Biochemist: An aspartate on a target helix faces an arginine of this antibody Fv. The target is the meiotic recombination protein DMC1 from Pucciniales: MSADSETRFFTDVDALQDLGISAQDIKKLKEGGFATVKAVLTASRRQLANIKGISETKVEKIKDSASKLSGPSFKTG

The starting Fv, numbered sequentially along each chain, is: VH: EVQLVESGGGLVQPGGSLRLSCAASGFTLSNYRMHWVRQAPGKGLEWVAVVIPKIGIINYADSVKGRFTISADTSKNTAYLQMNSLRAEDTAVYYCSRDEYPSSGPSYYWGQGTLVTVSS VL: DIQMTQSPSSLSASVGDRVTITCRASQDIFEYLAWYQQKPGKAPKLLIYSADRLQSGVPSRFSGSRSGTDFTLTISSLQPEDFATYYCQQYGYGGGVTTFGQGTKVEIK

Here is the predicted structure of the unmutated complex.
């Protein structure tokens, strides 16, 4: 519960901007019903590619970016 | 209750070095984007650097790139700004801040700032 | 690099006045713009995020709007506690990279 509230910052699909996904593409994802990083991760490639203006190349980058946000934190130094 | 406390400011000569600390409490620092923002006396806000510990991203303003290093120590819940090759124009109050919803940017939580004076 | 041009640099106003401050982005930043209030000796306070969304706890006399790359902060009826310096901030670049406008000092007339 505490960890979920503290990581909620990275649940919004806007967080993909940190990994180079354009703000325009993020709006397309939201309009397509994919408002969270989890929604992007669980979506099929076909579901994402059905979004107007989202190519298969963009789908790969979008899913790769979402995976990086879902992974473990950067190693502490 | 979220708190950010900056420390490590002081008087330093041009070419010198200084390390600022931003101690965080009330949240886990590694789950957020942490910024340094500075304000020269009588001047506006200038973004300096960001660390995004969860995904290992660091970015700097052009004015400090190559001279300043931002980092985070998650075991101490603290962000740092190592400032080398300091110049008179680096004189400012340095704030640390935490990004808020929406996830790409605005800062709701700020520290009270620490003054850095670079003077010959 | 995204430049934020904020205007005016200062203005004088009376309690009850409608105050308008503008920021122009050098390129499209979509809705990713915030407004801050800062009083002397204090850290900035977030007022508006996503161009027009009011932060919790901020009085409703504050509002934001967007037209393309032009953004506006409006104070509908200026109060004594609103005399401060205001900054816009763009955060549409990604990677946490951000830029502030130069600031607008709102002074008592």
């Amino acid at each position: 519960m505490s960890a979920d509230s503290e990581t909620r910052f990275f649940t919004d699909v806007d967080a993909l901007q940190d990994l180079g996904i354009s703000a325009q593409d993020i709006k397309k994802l939201k309009e397509g019903g994919f408002a969270t990083v989890k929604a992007v991760l669980t979506a099929s490639r076909r579901q994402l590619a059905n979004i107007k203006g989202i190519s298969e190349t963009k789908v790969e980058k979008i899913k790769d970016s979402a995976s990086k946000l879902s992974g473990p934190s950067f190693k502490t130094g | 209750e979220v708190q950010l406390v900056e420390s490590g400011g002081g008087l330093v000569q041009p070419g010198g070095s200084l390390r600022l600390s931003c101690a965080a409490s009330g949240f886990t620092l590694s789950n957020y984007r942490m910024h340094w923002v500075r304000q020269a006396p009588g001047k506006g806000l200038e973004w300096v650097a960001v660390v995004i510990p969860k995904i290992g991203i660091i970015n700097y303003a052009d004015s400090v790139k190559g001279r300043f290093t931002i980092s985070a120590d998650t075991s101490k819940n603290t962000a740092y700004l190592q400032m080398n090759s300091l110049r008179a124009e680096d004189t400012a109050v340095y704030y640390c801040s935490r990004d808020e919803y929406p996830s790409s940017g605005p800062s709701y939580y700020w520290g009270q700032g620490t003054l850095v004076t670079v003077s010959s | 690099d995204i430049q934020m041009t904020q205007s005016p640099s200062s203005l004088s106003a009376s309690v009850g006045d409608r105050v308008t401050i503008t920021c122009r982005a050098s390129q499209d930043i979509f809705e990713y713009l915030a407004w801050y209030q800062q009083k002397p000796g204090k850290a900035p306070k977030l007022l508006i995020y996503s161009a027009d969304r009011l932060q919790s706890g901020v009085p409703s006399r504050f509002s934001g709007s967007r037209s393309g790359t032009d953004f506006t902060l409006t104070i509908s009826s200026l109060q004594p506690e609103d005399f401060a310096t205001y900054y816009c901030q763009q955060y549409g670049y990604g990677g946490g990279v951000t830029t502030f406008g130069q600031g607008t000092k709102v002074e008592i007339k």

Structural biologist: That is target Asp18. All structures and outcomes here are computed by modelling, not measured. Each variant is made from, and compared with, the best design so far: the baseline.

Biochemist: What does heavy-chain Arg33→Gln/light-chain Phe30→Lys do?

Structural biologist: Predicted affinity is lower, with no reliable pose. Arg33 forms a salt bridge with target Asp18, which neutral glutamine cannot. Phe30 rests against target Ala23, Gln24 and Lys27, where another lysine may be repelled.

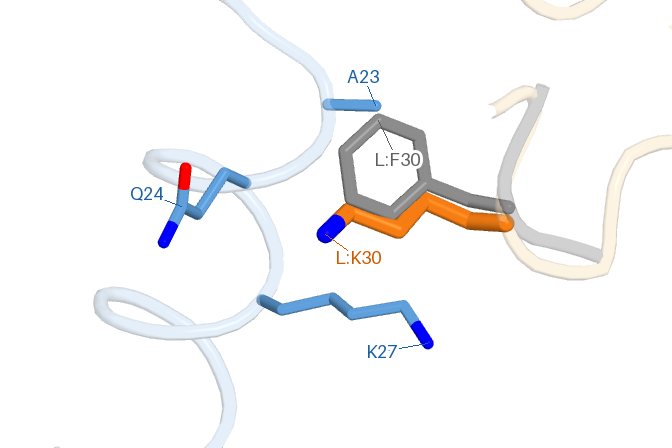
Light-chain Phe30→Lys overlaid on the earlier pose by target Ala23, Gln24 and Lys27, with the old side chain gray, the new orange and target residues blue. In every panel, a dashed line is a polar contact in that particular model; some don't hold up in repeat predictions, and the text doesn't count them.

Biochemist: And heavy-chain Glu100→Leu/light-chain Tyr91→Val?

Structural biologist: It is predicted to bind worse, and its placement is uncertain. Neither original residue steadily touches the target, so contacts don't explain this.

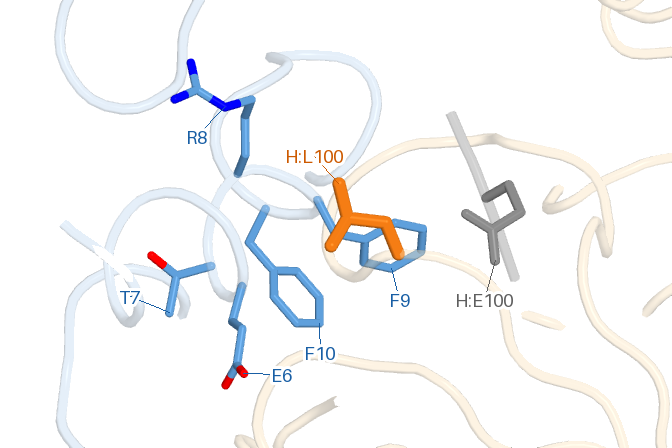
Heavy-chain Glu100→Leu overlaid on the earlier pose near target Arg8 and Phe9.

Biochemist: What about heavy-chain Gly26→Leu/heavy-chain Asn31→Arg/light-chain Phe30→Ile/light-chain Glu31→Arg?

Structural biologist: The set is predicted to be deleterious, without a settled pose. Asn31 lies against target Glu6, Phe30 covers a helix, and Glu31 pairs with target Lys27. Reversing that charge is one plausible cause.

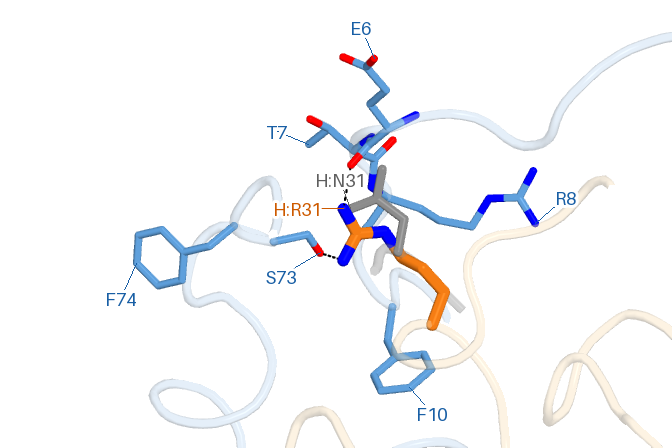
Heavy-chain Asn31→Arg near target Glu6 and Thr7.

Biochemist: How does light-chain Phe30→Trp/Tyr32→Trp fare?

Structural biologist: It is predicted to bind more weakly, and no dependable pose emerges. Tyr32 hydrogen-bonds to target Asp14 and Gln17 and shares Ala23 with Phe30. Tryptophan lacks the hydroxyl, and the larger rings may crowd each other.

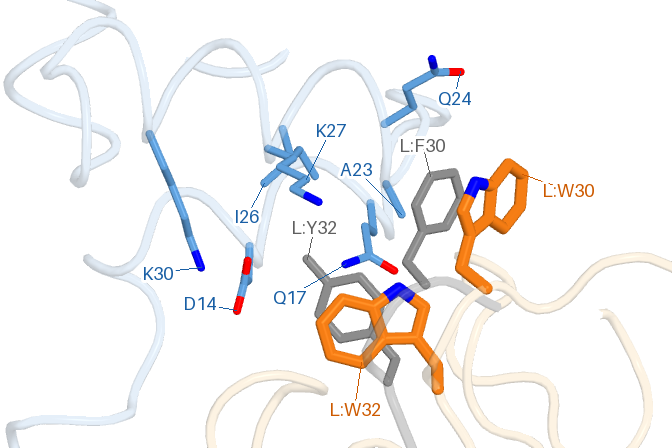
Light-chain Phe30→Trp/Tyr32→Trp near target Asp14, Gln17 and Ala23.

Biochemist: And heavy-chain Tyr32→Met/Lys54→Phe?

Structural biologist: Predicted affinity is about unchanged, so the baseline stays. Methionine loses tyrosine's contact with target Phe9. Phe54 keeps target Phe10 and trades Ser73 and a backbone hydrogen bond with Phe74 for Arg8 and Leu69. The pose shifts, breaking light-chain Glu31's salt bridge; gains and losses may cancel.

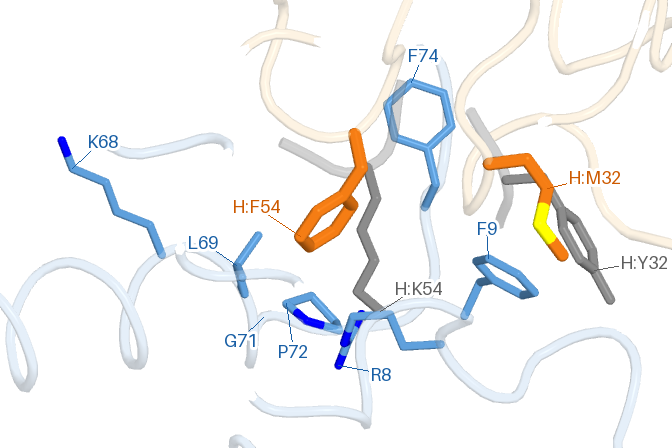
Heavy-chain Tyr32→Met/Lys54→Phe near target Arg8, Phe9 and Leu69.

Biochemist: What follows from heavy-chain Gly56→Lys/light-chain Tyr32→Val?

Structural biologist: Lower predicted affinity, and an unresolved pose. Gly56 only grazes target Phe74, while valine cannot supply Tyr32's hydrogen bonds or broad ring.

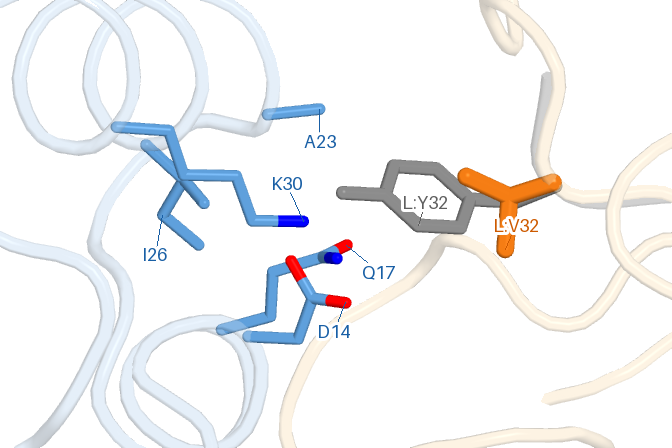
Light-chain Tyr32→Val overlaid on the earlier pose near target Asp14 and Gln17.

Biochemist: And heavy-chain Thr28→Asn/light-chain Glu31→Lys?

Structural biologist: This variant is predicted to bind worse, with no trustworthy placement. Thr28's hydrogen bond to target Glu6 may suffer, and a positive charge again replaces the partner of target Lys27.

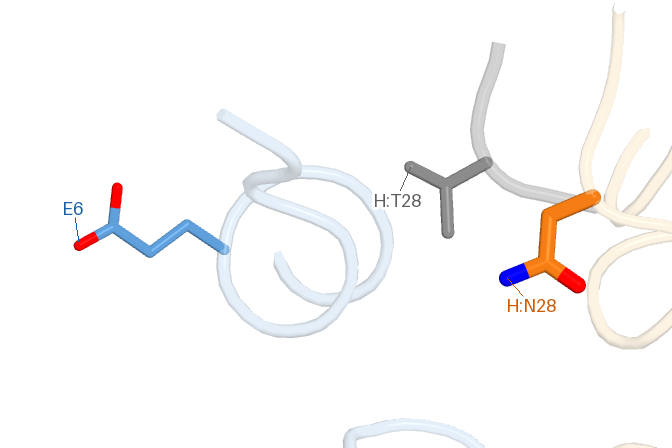
Heavy-chain Thr28→Asn near target Glu6.

Biochemist: What about heavy-chain Asp99→Asn/light-chain Tyr32→Ala?

Structural biologist: The pair is predicted to be deleterious, leaving the pose in doubt. Asp99 merely brushes target Phe9, whereas alanine strips away the ring and hydroxyl that meet target Asp14 and Gln17.

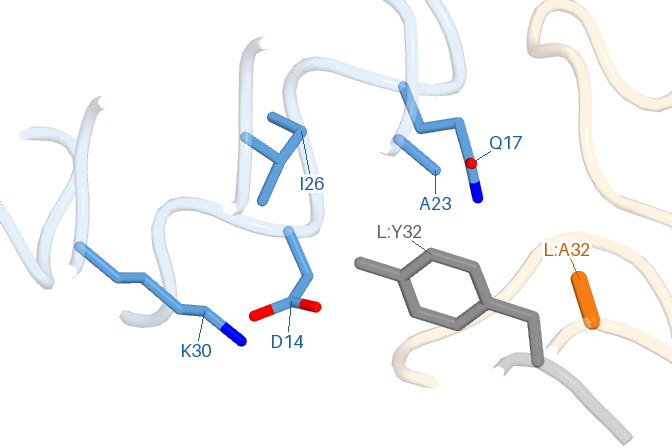
Light-chain Tyr32→Ala near target Asp14, Gln17 and Ala23.

Biochemist: And heavy-chain Ser104→His/light-chain Gly94→Lys?

Structural biologist: It is predicted to be neutral and isn't kept. Position 104 stays free of steady contacts. Gly94 skims target Gln17 and Asp18, while lysine leans on Gly20. Heavy-chain Tyr101 and Pro102 also gain contacts, so the lack of benefit is unexplained.

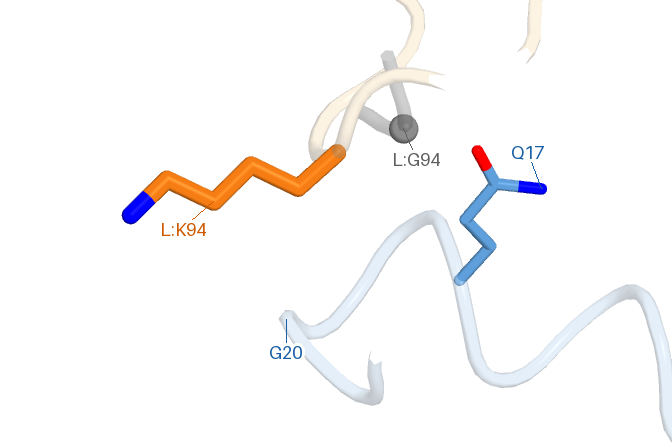
Light-chain Gly94→Lys near target Gln17 and Gly20.

Biochemist: What does heavy-chain Tyr32→Phe/Lys54→Arg give?

Structural biologist: Similar predicted affinity, so the baseline stands. Phe32 lets go of target Phe9, and Arg54 exchanges lysine's contacts for glancing ones with target Leu69 and Gly71. Light-chain Glu31 switches from target Lys27 to Lys30. The lost heavy-chain contacts seem dispensable.

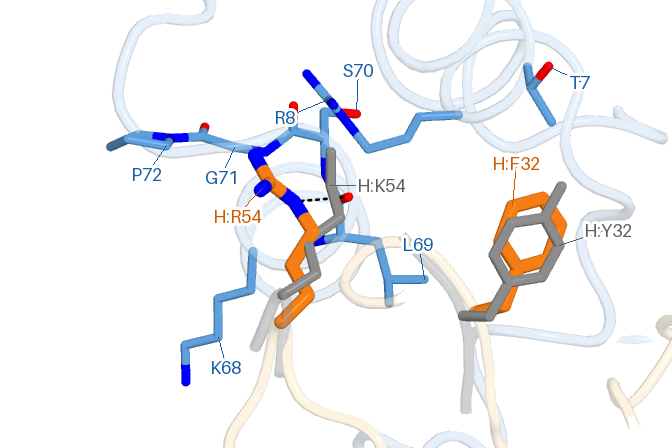
Heavy-chain Tyr32→Phe/Lys54→Arg near target Arg8, Leu69 and Gly71.

Biochemist: And heavy-chain Pro53→Leu/light-chain Tyr32→Phe?

Structural biologist: It is predicted to bind more weakly, without a convincing pose. Pro53's backbone hydrogen-bonds to target Phe74, and leucine could reshape that loop. Phenylalanine lacks Tyr32's hydrogen-bonding hydroxyl. Either could be responsible.

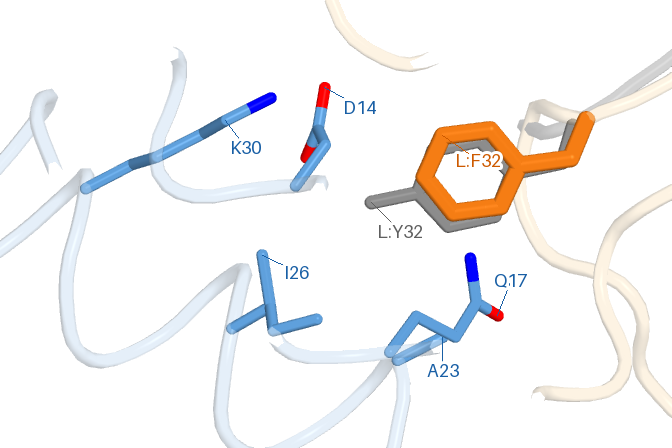
Light-chain Tyr32→Phe near target Asp14 and Gln17.

Biochemist: What about heavy-chain Tyr32→Arg/light-chain Gly95→Leu?

Structural biologist: Predicted affinity is far higher, making this the baseline. Arg32 keeps target Phe9 and adds the oppositely charged Glu6. Gly95's backbone hydrogen-bonded to target Asp18; Leu95's bonds to the Gln17 backbone, and the residue nestles against Leu19 and Gly20, plausibly burying nonpolar surface. Light-chain Tyr32 loses its hydrogen bond to Gln17.

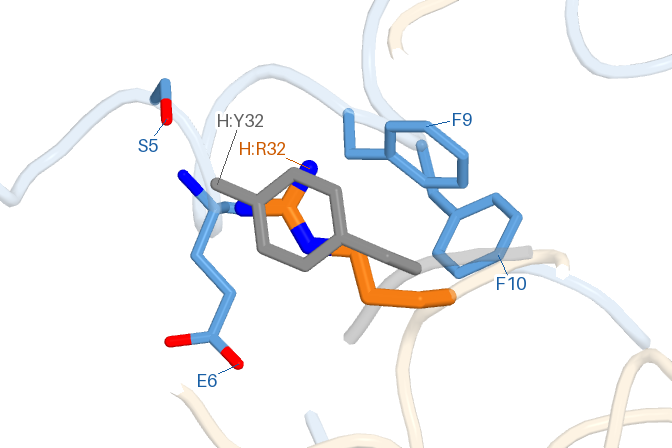
Heavy-chain Tyr32→Arg near target Glu6 and Phe9.

Biochemist: And heavy-chain Arg32→Tyr/light-chain Tyr93→Ser?

Structural biologist: It is predicted to bind better and becomes the baseline. The restored tyrosine gives up target Glu6 and Phe9, and position 93 has no steady contact before or after, so contacts don't explain the gain. Arg32 appears unnecessary, which hints that Leu95 drove the preceding improvement.

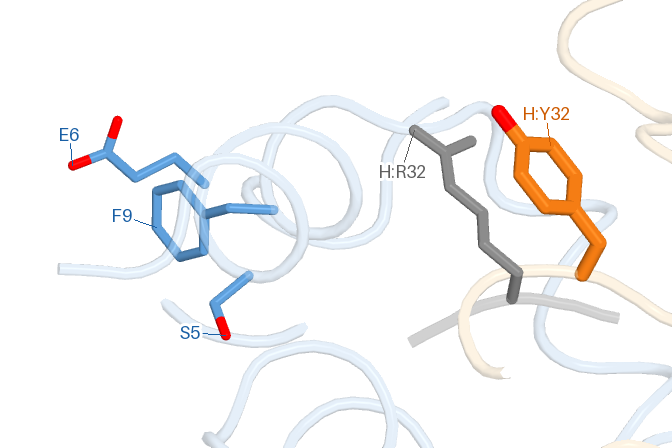
Heavy-chain Arg32→Tyr near target Glu6 and Phe9.

Biochemist: How does heavy-chain Ile55→Tyr/Tyr101→Gly fare?

Structural biologist: Predicted affinity is much lower. Tyr55 retains isoleucine's contacts with target Leu19 and Leu69 but loses Asp18. The pose shifts, separating heavy-chain Pro102 from target Asp12 and light-chain Tyr32 from Gln17, though other contacts form. Position 101 has no steady contact either way, but glycine may loosen its loop.

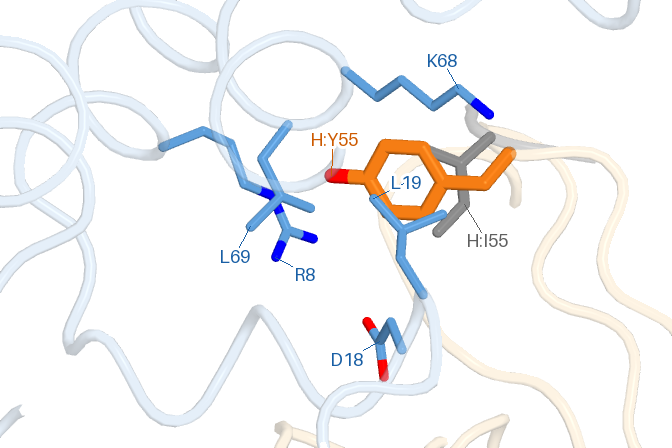
Heavy-chain Ile55→Tyr near target Asp18, Leu19 and Leu69.

Biochemist: And heavy-chain Tyr101→Phe/heavy-chain Ser103→Asn/heavy-chain Ser104→Pro/light-chain Gly94→Thr?

Structural biologist: The combination is predicted to bind more tightly and is the new baseline. The heavy-chain positions previously lacked steady contacts. Now Asn103's amide hydrogen-bonds to target Asp14 and the Asp12 backbone, Pro104 sits against Asp14 and Gln17, perhaps stiffening the loop, and Phe101 grazes Asp18 and Leu69. Thr94 meets target Gly20 and Ile21, where glycine only brushed Gln17. The pose shifts, regaining light-chain Glu31's salt bridge with Lys27 while shedding some heavy-chain packing. No single replacement can take the credit.

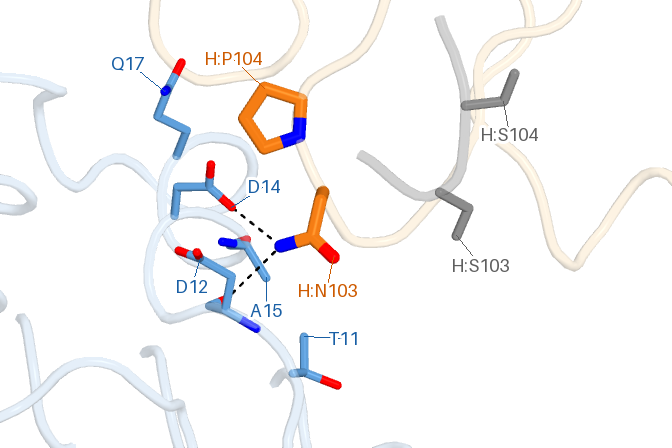
Heavy-chain Ser103→Asn/Ser104→Pro near target Asp12, Asp14 and Gln17, with the old binder overlaid on the new pose.

Biochemist: What about heavy-chain Asn103→Ser/light-chain Gly96→Lys?

Structural biologist: It is predicted to bind far worse, with no credible pose. Serine may be too short for Asn103's hydrogen bonds. Gly96 barely reaches target Asp18, yet lysine might crowd that spot despite its complementary charge.

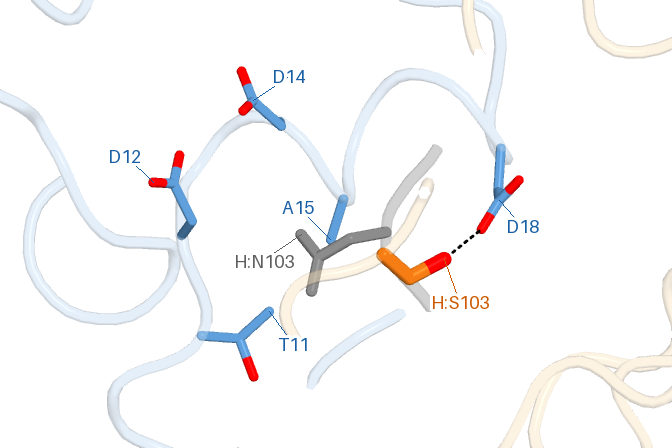
Heavy-chain Asn103→Ser near target Asp12 and Asp14.

Biochemist: Which design is best overall?

Structural biologist: The one carrying heavy-chain Tyr101→Phe/Ser103→Asn/Ser104→Pro and light-chain Tyr93→Ser/Gly94→Thr/Gly95→Leu. Its interface is confidently modelled, and its predicted affinity is far above the start's: VH: EVQLVESGGGLVQPGGSLRLSCAASGFTLSNYRMHWVRQAPGKGLEWVAVVIPKIGIINYADSVKGRFTISADTSKNTAYLQMNSLRAEDTAVYYCSRDEFPNPGPSYYWGQGTLVTVSS VL: DIQMTQSPSSLSASVGDRVTITCRASQDIFEYLAWYQQKPGKAPKLLIYSADRLQSGVPSRFSGSRSGTDFTLTISSLQPEDFATYYCQQYGSTLGVTTFGQGTKVEIK

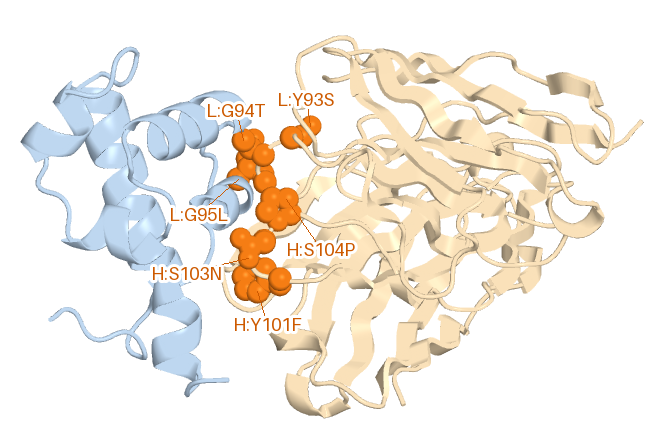
The final complex, target pale blue and binder pale orange, with side chains that differ from the start as orange spheres.

Biochemist: So what does this target want?

Structural biologist: The predictions favor surrounding target Asp18 with a positive heavy-chain Arg33 and aliphatic Ile52 and Ile55. Beside them, heavy-chain Pro102 covers target Ala15 and Leu69, Asn103 offers an amide to Asp12 and Asp14, and Pro104 adds compact packing.

On the light-chain side, they favor nonpolar Leu95 and small Thr94 over target Leu19 to Ile21, aromatic Phe30 on the Ala23 helix, acidic Glu31 opposite Lys27, and Tyr32's hydroxyl toward Asp14. Heavy-chain positions 32 and 54 look tolerant, though Lys54 ends up near the like-charged target Arg8.

They disfavor replacing light-chain Phe30 or Tyr32, positive charge at light-chain 31 or 96, a bulky ring at heavy-chain 55, and losing heavy-chain Arg33 or Asn103. Those replacements all come in combinations, so each warning is an inference.